# Fitting a helical minibinder to rubredoxin

A surface that mixes aromatic rings with charged side chains poses a double problem: a binder must cover the nonpolar parts without cutting the charges off from water or a partner. This site on rubredoxin from Methanomicrobiales was such a surface, with tyrosines, a tryptophan and prolines among arginines and lysines.

Target sequence: MMKRVVSTTTKKEGIWRCDPCRWYYYPDKGDPTQNIPPGTSFEDLPSTWRCPICKEPKSAFTFIR

Starting 80-residue minibinder: SRIRRKIRGLRRILEEFREEAERDPEARTIYLALAQFIEHAEEDDEEEIAETLRDMARFARRRFRGVARRFAERVEEVLR

All structures and effects on binding were computed, and none was tested by experiment. The binder faced the target mainly with its second and third helices. Each candidate added mutations to the baseline, meaning the best binder design so far, and was compared with it.

## 1. H40G

With H40G, predicted binding was weaker, and the starting design remained the baseline. Binder H40, in helix 2, had rested against target Y26, and the glycine variant could not be placed reliably. Losing that ring contact, or loosening the helix, may have been costly in this setting.

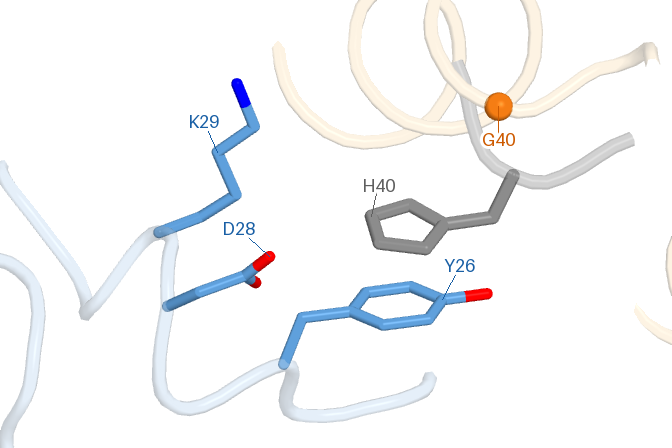
H40G near target Y26, D28 and K29, with the old side chain in gray, the new residue in orange and the target's residues in blue. These views use one predicted model apiece and draw its polar contacts as dashes; the text counts only contacts that most of the models share.

## 2. H40I/T52W/M56W/A60W

The candidate H40I/T52W/M56W/A60W ranked lower and was dropped. In helix 3, binder T52 had lain against target R22 and Y24, and binder M56 against target W23 and I53, while binder A60 had no lasting partner. No dependable binding geometry emerged. The tryptophans may have crowded this face, although the loss of the binder's H40 ring could also have mattered.

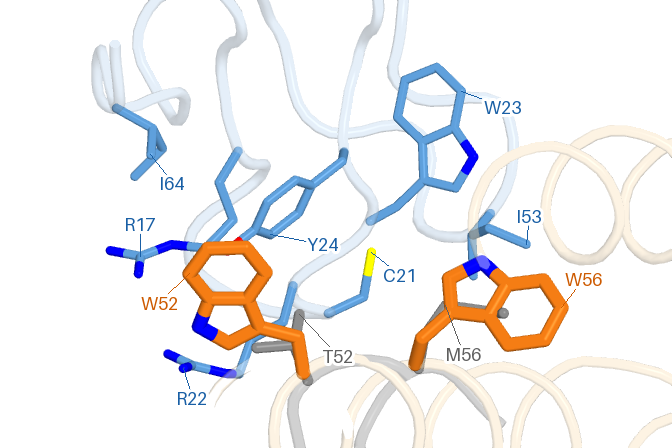
T52W and M56W laid onto the earlier design's pose, near target R22, W23, Y24 and I53.

## 3. A33L/E43D/T52S/R63P

Computed binding went down with A33L/E43D/T52S/R63P, so the baseline stood. Of these binder positions, only T52 had made substantial contact, with target R22 and Y24. The variant's placement was uncertain, leaving no contacts to explain the result. Proline tends to disrupt helices, but its effect in helix 3 was not isolated.

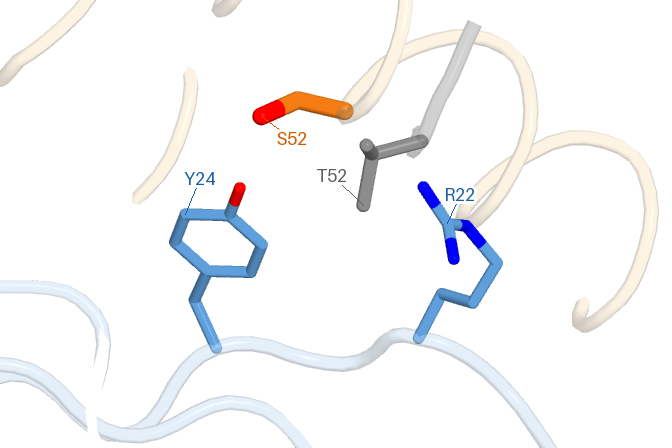
T52S superimposed on the earlier design's pose, beside target R22 and Y24.

## 4. E39Q

E39Q was computed to be unfavorable and was not kept. Binder E39, in helix 2, had leaned on target K29 and formed a salt bridge with it. Glutamine has nearly the same shape but no charge, and the variant found no convincing position on the target. The charge pair probably helped to hold the starting interface together.

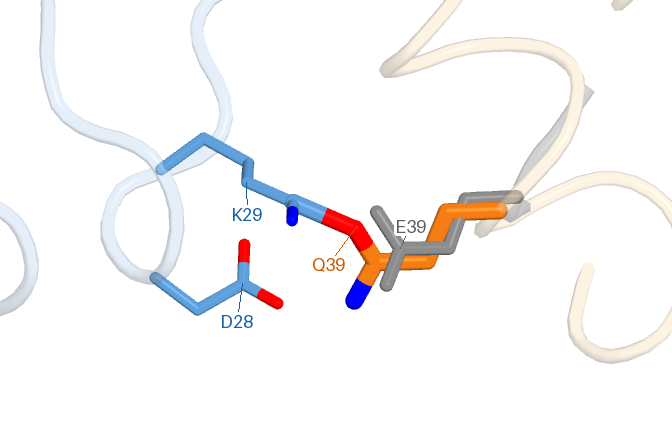
E39Q beside target D28 and K29.

## 5. T52D

Predicted binding was much stronger with T52D, which became the baseline. Threonine at this helix 3 position had simply rested against target R22 and Y24. Aspartate preserved that packing, formed salt bridges with target R17 and R22, and made a hydrogen bond to target Y24.

Nearby, binder M56 gained contact with target R22, while binder D55 lost its salt bridge to that arginine. A short carboxylate at position 52 apparently suited a spot where positive charges and a tyrosine were all within reach.

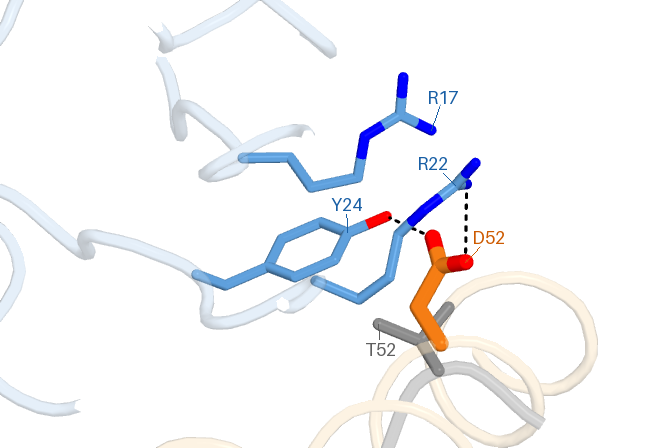
T52D among target R17, R22 and Y24.

## 6. H40W

The H40W candidate was predicted to bind worse and was set aside. In the new baseline, binder H40 touched target Y26 and hydrogen-bonded to target D28. Tryptophan spread across target I15, Y26 and R65 but gave up that bond, and the salt bridge to target R65 passed from binder D45 to E46. Broader coverage seemingly did not make up for the polar contact lost or the bulk added.

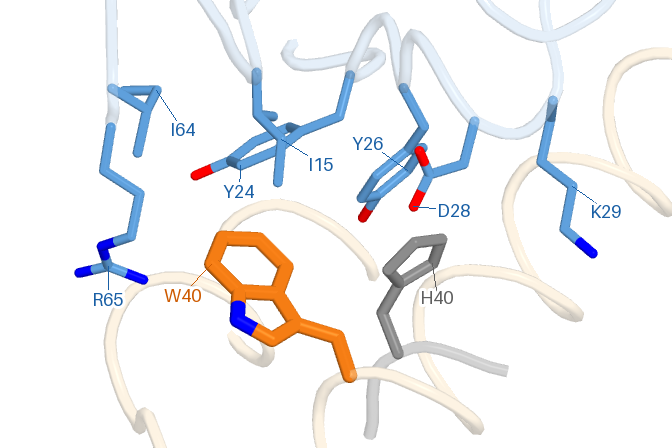
H40W with surrounding target residues, including I15, Y26, D28 and R65.

## 7. F37Y/D52H/F59Y/R63Y

F37Y/D52H/F59Y/R63Y ranked far lower, leaving the baseline unchanged. Binder F59 had covered target C21, I53 and C54, whereas binder F37 and R63 had only grazed the surface. The new complex was too uncertain to interpret. Removing the carboxylate that engaged target R17 and R22 was a plausible cause, though the added tyrosines may have contributed.

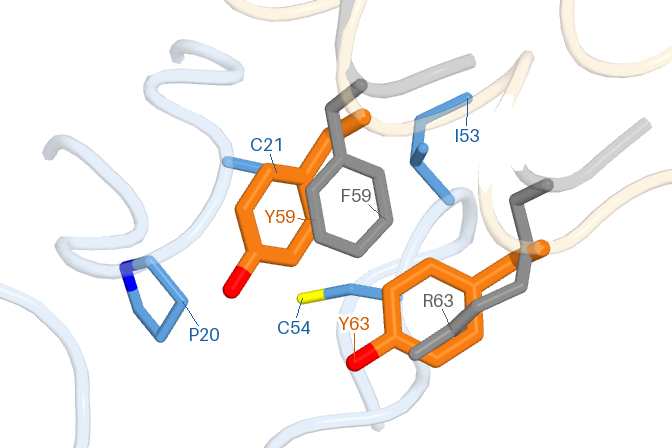
F59Y and R63Y near target P20, C21, I53 and C54.

## 8. Q36M/D52V/D55Y/F59Y

Computed binding went down sharply with Q36M/D52V/D55Y/F59Y, and the set was discarded. Binder M36 and Y55 retained their predecessors' packing partners, and binder Y59 added target P20. Binder V52 still touched target R22 and Y24, but could form neither the salt bridges nor the hydrogen bond. Although some packing was lost elsewhere, the pattern suggested that position 52 needed polar chemistry as well as fit.

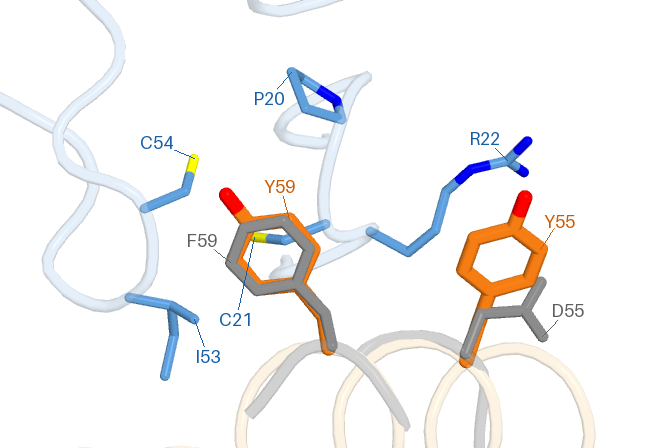
F59Y and D55Y beside target P20, C21, R22, I53 and C54.

## 9. F37M/E43R/D44I/D55T

The combination F37M/E43R/D44I/D55T ranked higher and was carried forward whole. In helix 2, binder F37 had only brushed target Y26, whereas the more flexible methionine settled against target Y24 and Y26. In helix 3, binder T55 kept contact with target R22 and added C21. E43R removed a salt bridge to target R65, and neither binder R43 nor the loop residue I44 had a steady partner.

Elsewhere, binder E48 paired with target R17, and binder H40 switched its hydrogen bond from target D28 to Y26. Better coverage of the tyrosines may have helped, but no single mutation could be credited.

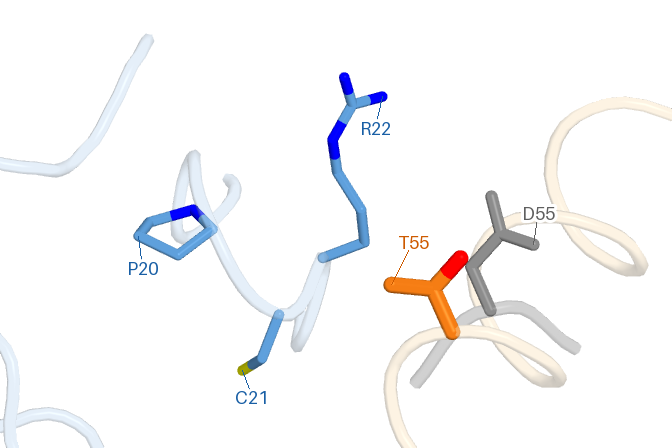
D55T next to target P20, C21 and R22.

## 10. Q36L/H40G/I49V/L53F

Q36L/H40G/I49V/L53F was computed to be strongly unfavorable and was not adopted. Binder L36 kept target K29 but lost Y26. Binder G40 gave up histidine's hydrogen bond and its packing against target I15, Y24 and Y26. In helix 3, the shorter V49 scarcely reached target Y24, and binder F53 found no regular partner. Uncovering the target's tyrosines from several sides probably outweighed the new contacts of binder L32 and A33.

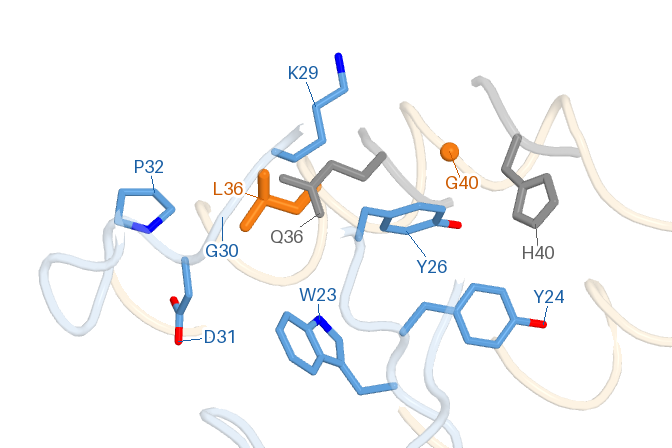
Q36L and H40G near target Y24, Y26, K29 and P32.

## 11. Q36L

On its own, Q36L made predicted binding weaker, so the baseline kept its glutamine. Leucine again touched target K29 without reaching Y26. Its helix 2 neighbors were affected too: binder M37 lost contact with target Y26, and binder H40 lost its hydrogen bond to that residue. Glutamine's longer, polar side chain may have helped to seat the helix. The larger drop in candidate 10 suggested an added cost from the other mutations there.

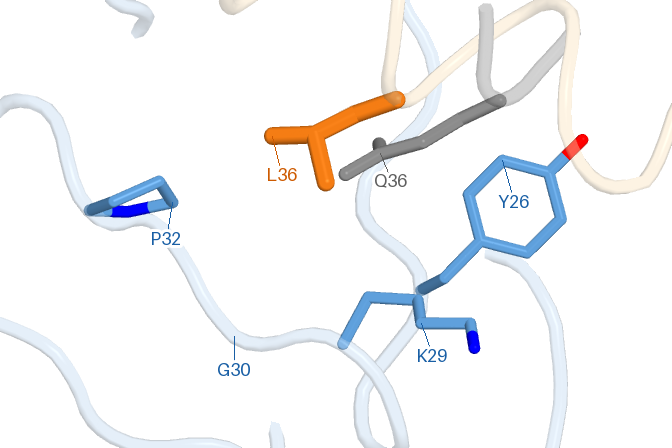
Q36L beside target Y26, K29, G30 and P32.

## 12. R28E/T29G/L32F/A60L

With R28E/T29G/L32F/A60L, the design was predicted to bind worse, and the baseline held. Binder G29 lost threonine's contacts with target P52 and I53, binder F32 met target T33 in place of P32, and binder L60 hardly reached target I53. Binder E28 had no stable contact. The whole binder shifted, bringing its A33 against target W23 but breaking the salt bridge to target K29. These changes in side-chain size may together have unsettled the fit.

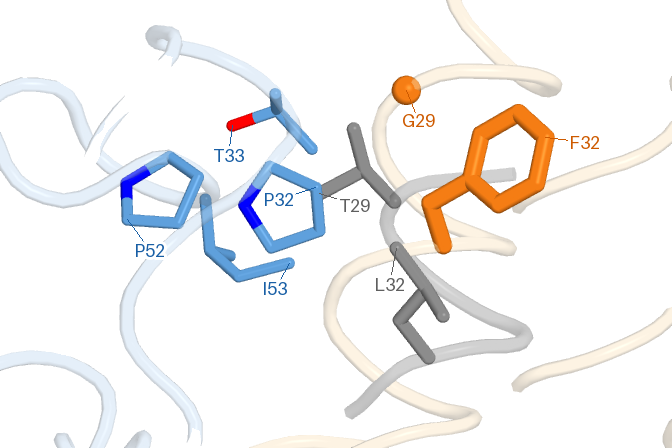
L32F and T29G near target P32, T33, P52 and I53.

## 13. I30L/A35G/E39D/H40G

Computed binding went up with I30L/A35G/E39D/H40G, and this candidate became the baseline. The new side chains did little directly: binder L30 skimmed target I53, binder G35 had no steady contact, and binder D39 lost the salt bridge to target K29. However, binder G40 made a backbone hydrogen bond to target Y26, and binder A33 gained packing and a backbone hydrogen bond with target W23.

Smaller residues may have let helix 2 settle closer, trading side-chain contacts for backbone ones. H40G had also appeared in candidates 1 and 10, which ranked lower, so any benefit from it seemed to depend on the surrounding sequence.

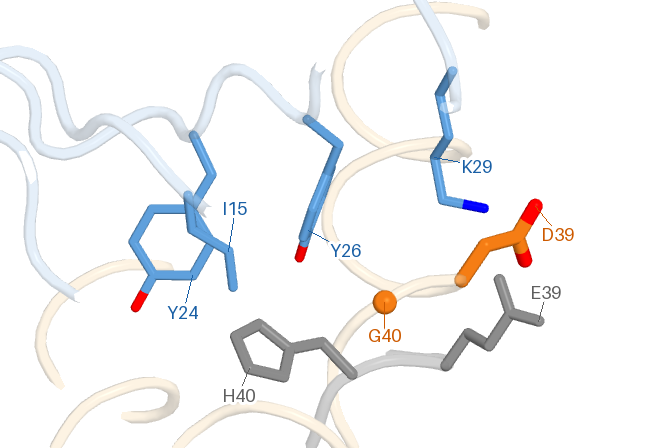
H40G and E39D beside target I15, Y24, Y26 and K29.

## 14. G40W/D52V/T55Y/M56L

Predicted binding was far weaker for G40W/D52V/T55Y/M56L, which was dropped. Packing was plentiful: binder W40 covered target I15, Y24, Y26 and R65, and binder L56 lay against target C21, W23 and I53. Binder Y55 even hydrogen-bonded to the backbone of target P20. Yet binder V52 lacked aspartate's polar network, and the backbone hydrogen bonds at binder positions 33 and 40 disappeared. As in candidate 8, packing appeared to be a poor substitute for those polar interactions.

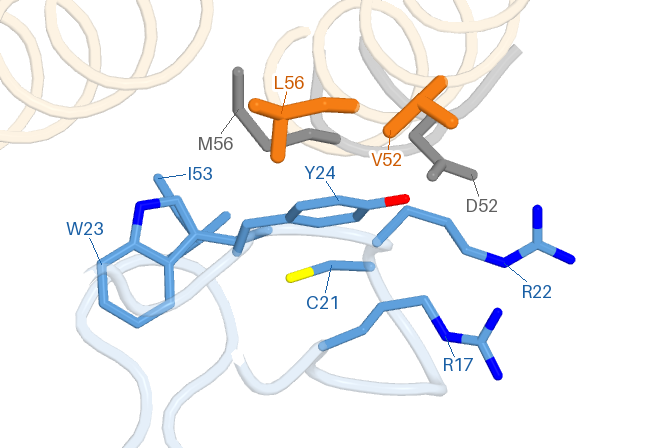
D52V and M56L among target R17, R22, W23, Y24 and I53.

## 15. G40E/D45W/D52Y/T55W

The candidate G40E/D45W/D52Y/T55W ranked much lower and was not retained. It replaced the aspartate that bridged target R17 and R22, enlarged binder T55 beside target C21, and put a side chain on binder G40 next to target Y26. Binder D45, in the loop, had been only marginally near target R65. No trustworthy arrangement was found, so lost charge pairing and crowding remained conjectures.

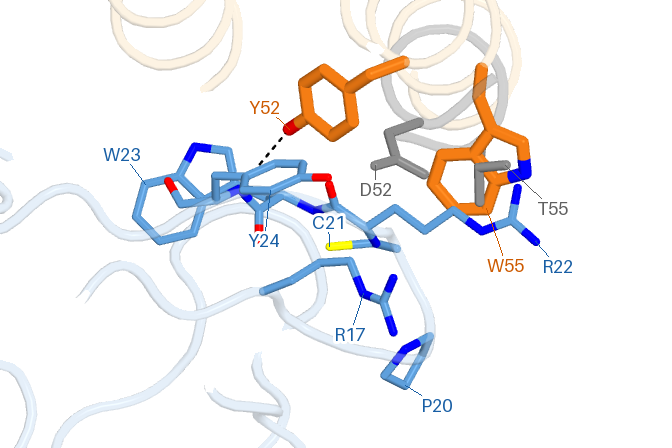
D52Y and T55W near target R17, C21, R22 and Y24.

## 16. M56Y

M56Y was computed to be highly unfavorable, and methionine stayed. Tyrosine preserved this helix 3 position's packing against target W23 and I53 and its main-chain hydrogen bond with target C21, so the local contacts did not explain the drop. Farther away, binder G40 lost its bond to target Y26, and binder L32 and Q36 parted from target T33 and P32, respectively. The larger, rigid ring may have disturbed the seating of helix 2.

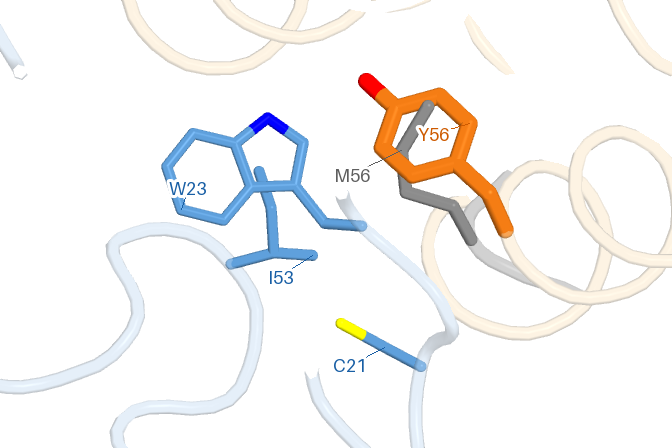
M56Y against target C21, W23 and I53.

## The final design and what the target wants

The best design was candidate 13, which ranked far higher than the start and carried I30L/A35G/F37M/E39D/H40G/E43R/D44I/T52D/D55T. Its interface was predicted with confidence.

Final sequence: SRIRRKIRGLRRILEEFREEAERDPEARTLYLALGQMIDGAERIDEEEIAEDLRTMARFARRRFRGVARRFAERVEEVLR

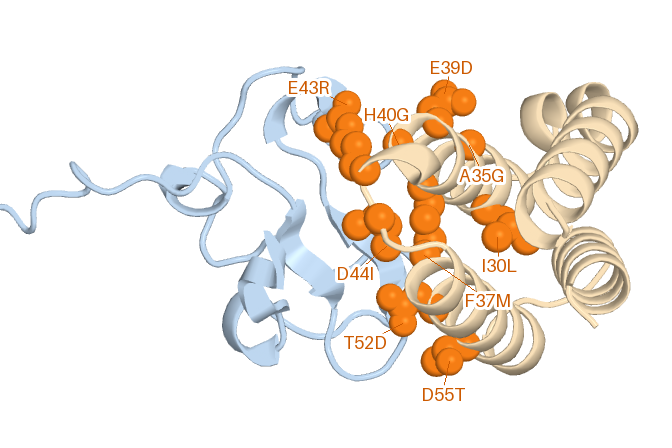
The final complex, with the target in pale blue, the binder in pale orange and the side chains that differ from the start as orange spheres.

Above all, the predictions favored aspartate at binder position 52, facing target R17, R22 and Y24. It was the only mutation to raise computed binding on its own, and every candidate that replaced it ranked far lower, though each carried other mutations too. In the final model, binder E48 extended the charge pairing to target R17 and R65, and binder R43 paired with target D28.

Around that polar center, the favored design used mostly medium-sized nonpolar side chains. Binder M37, I44 and I49 surrounded target Y24, binder A33 and M56 covered target W23 and I53, and binder T55 and F59 met target C21. Along helix 2, binder T29 and L32 rested on target prolines. Single mutations supported flexible methionine over tyrosine at binder position 56, and polar glutamine over leucine at 36.

The predictions argued against tryptophan at binder position 40, against loading helix 3 with more aromatic rings, and against giving up polar contacts merely to cover more surface. Glycine at binder position 40 and the loss of the salt bridge at 39 were accepted only in a combination where helix 2 gained backbone hydrogen bonds to the target.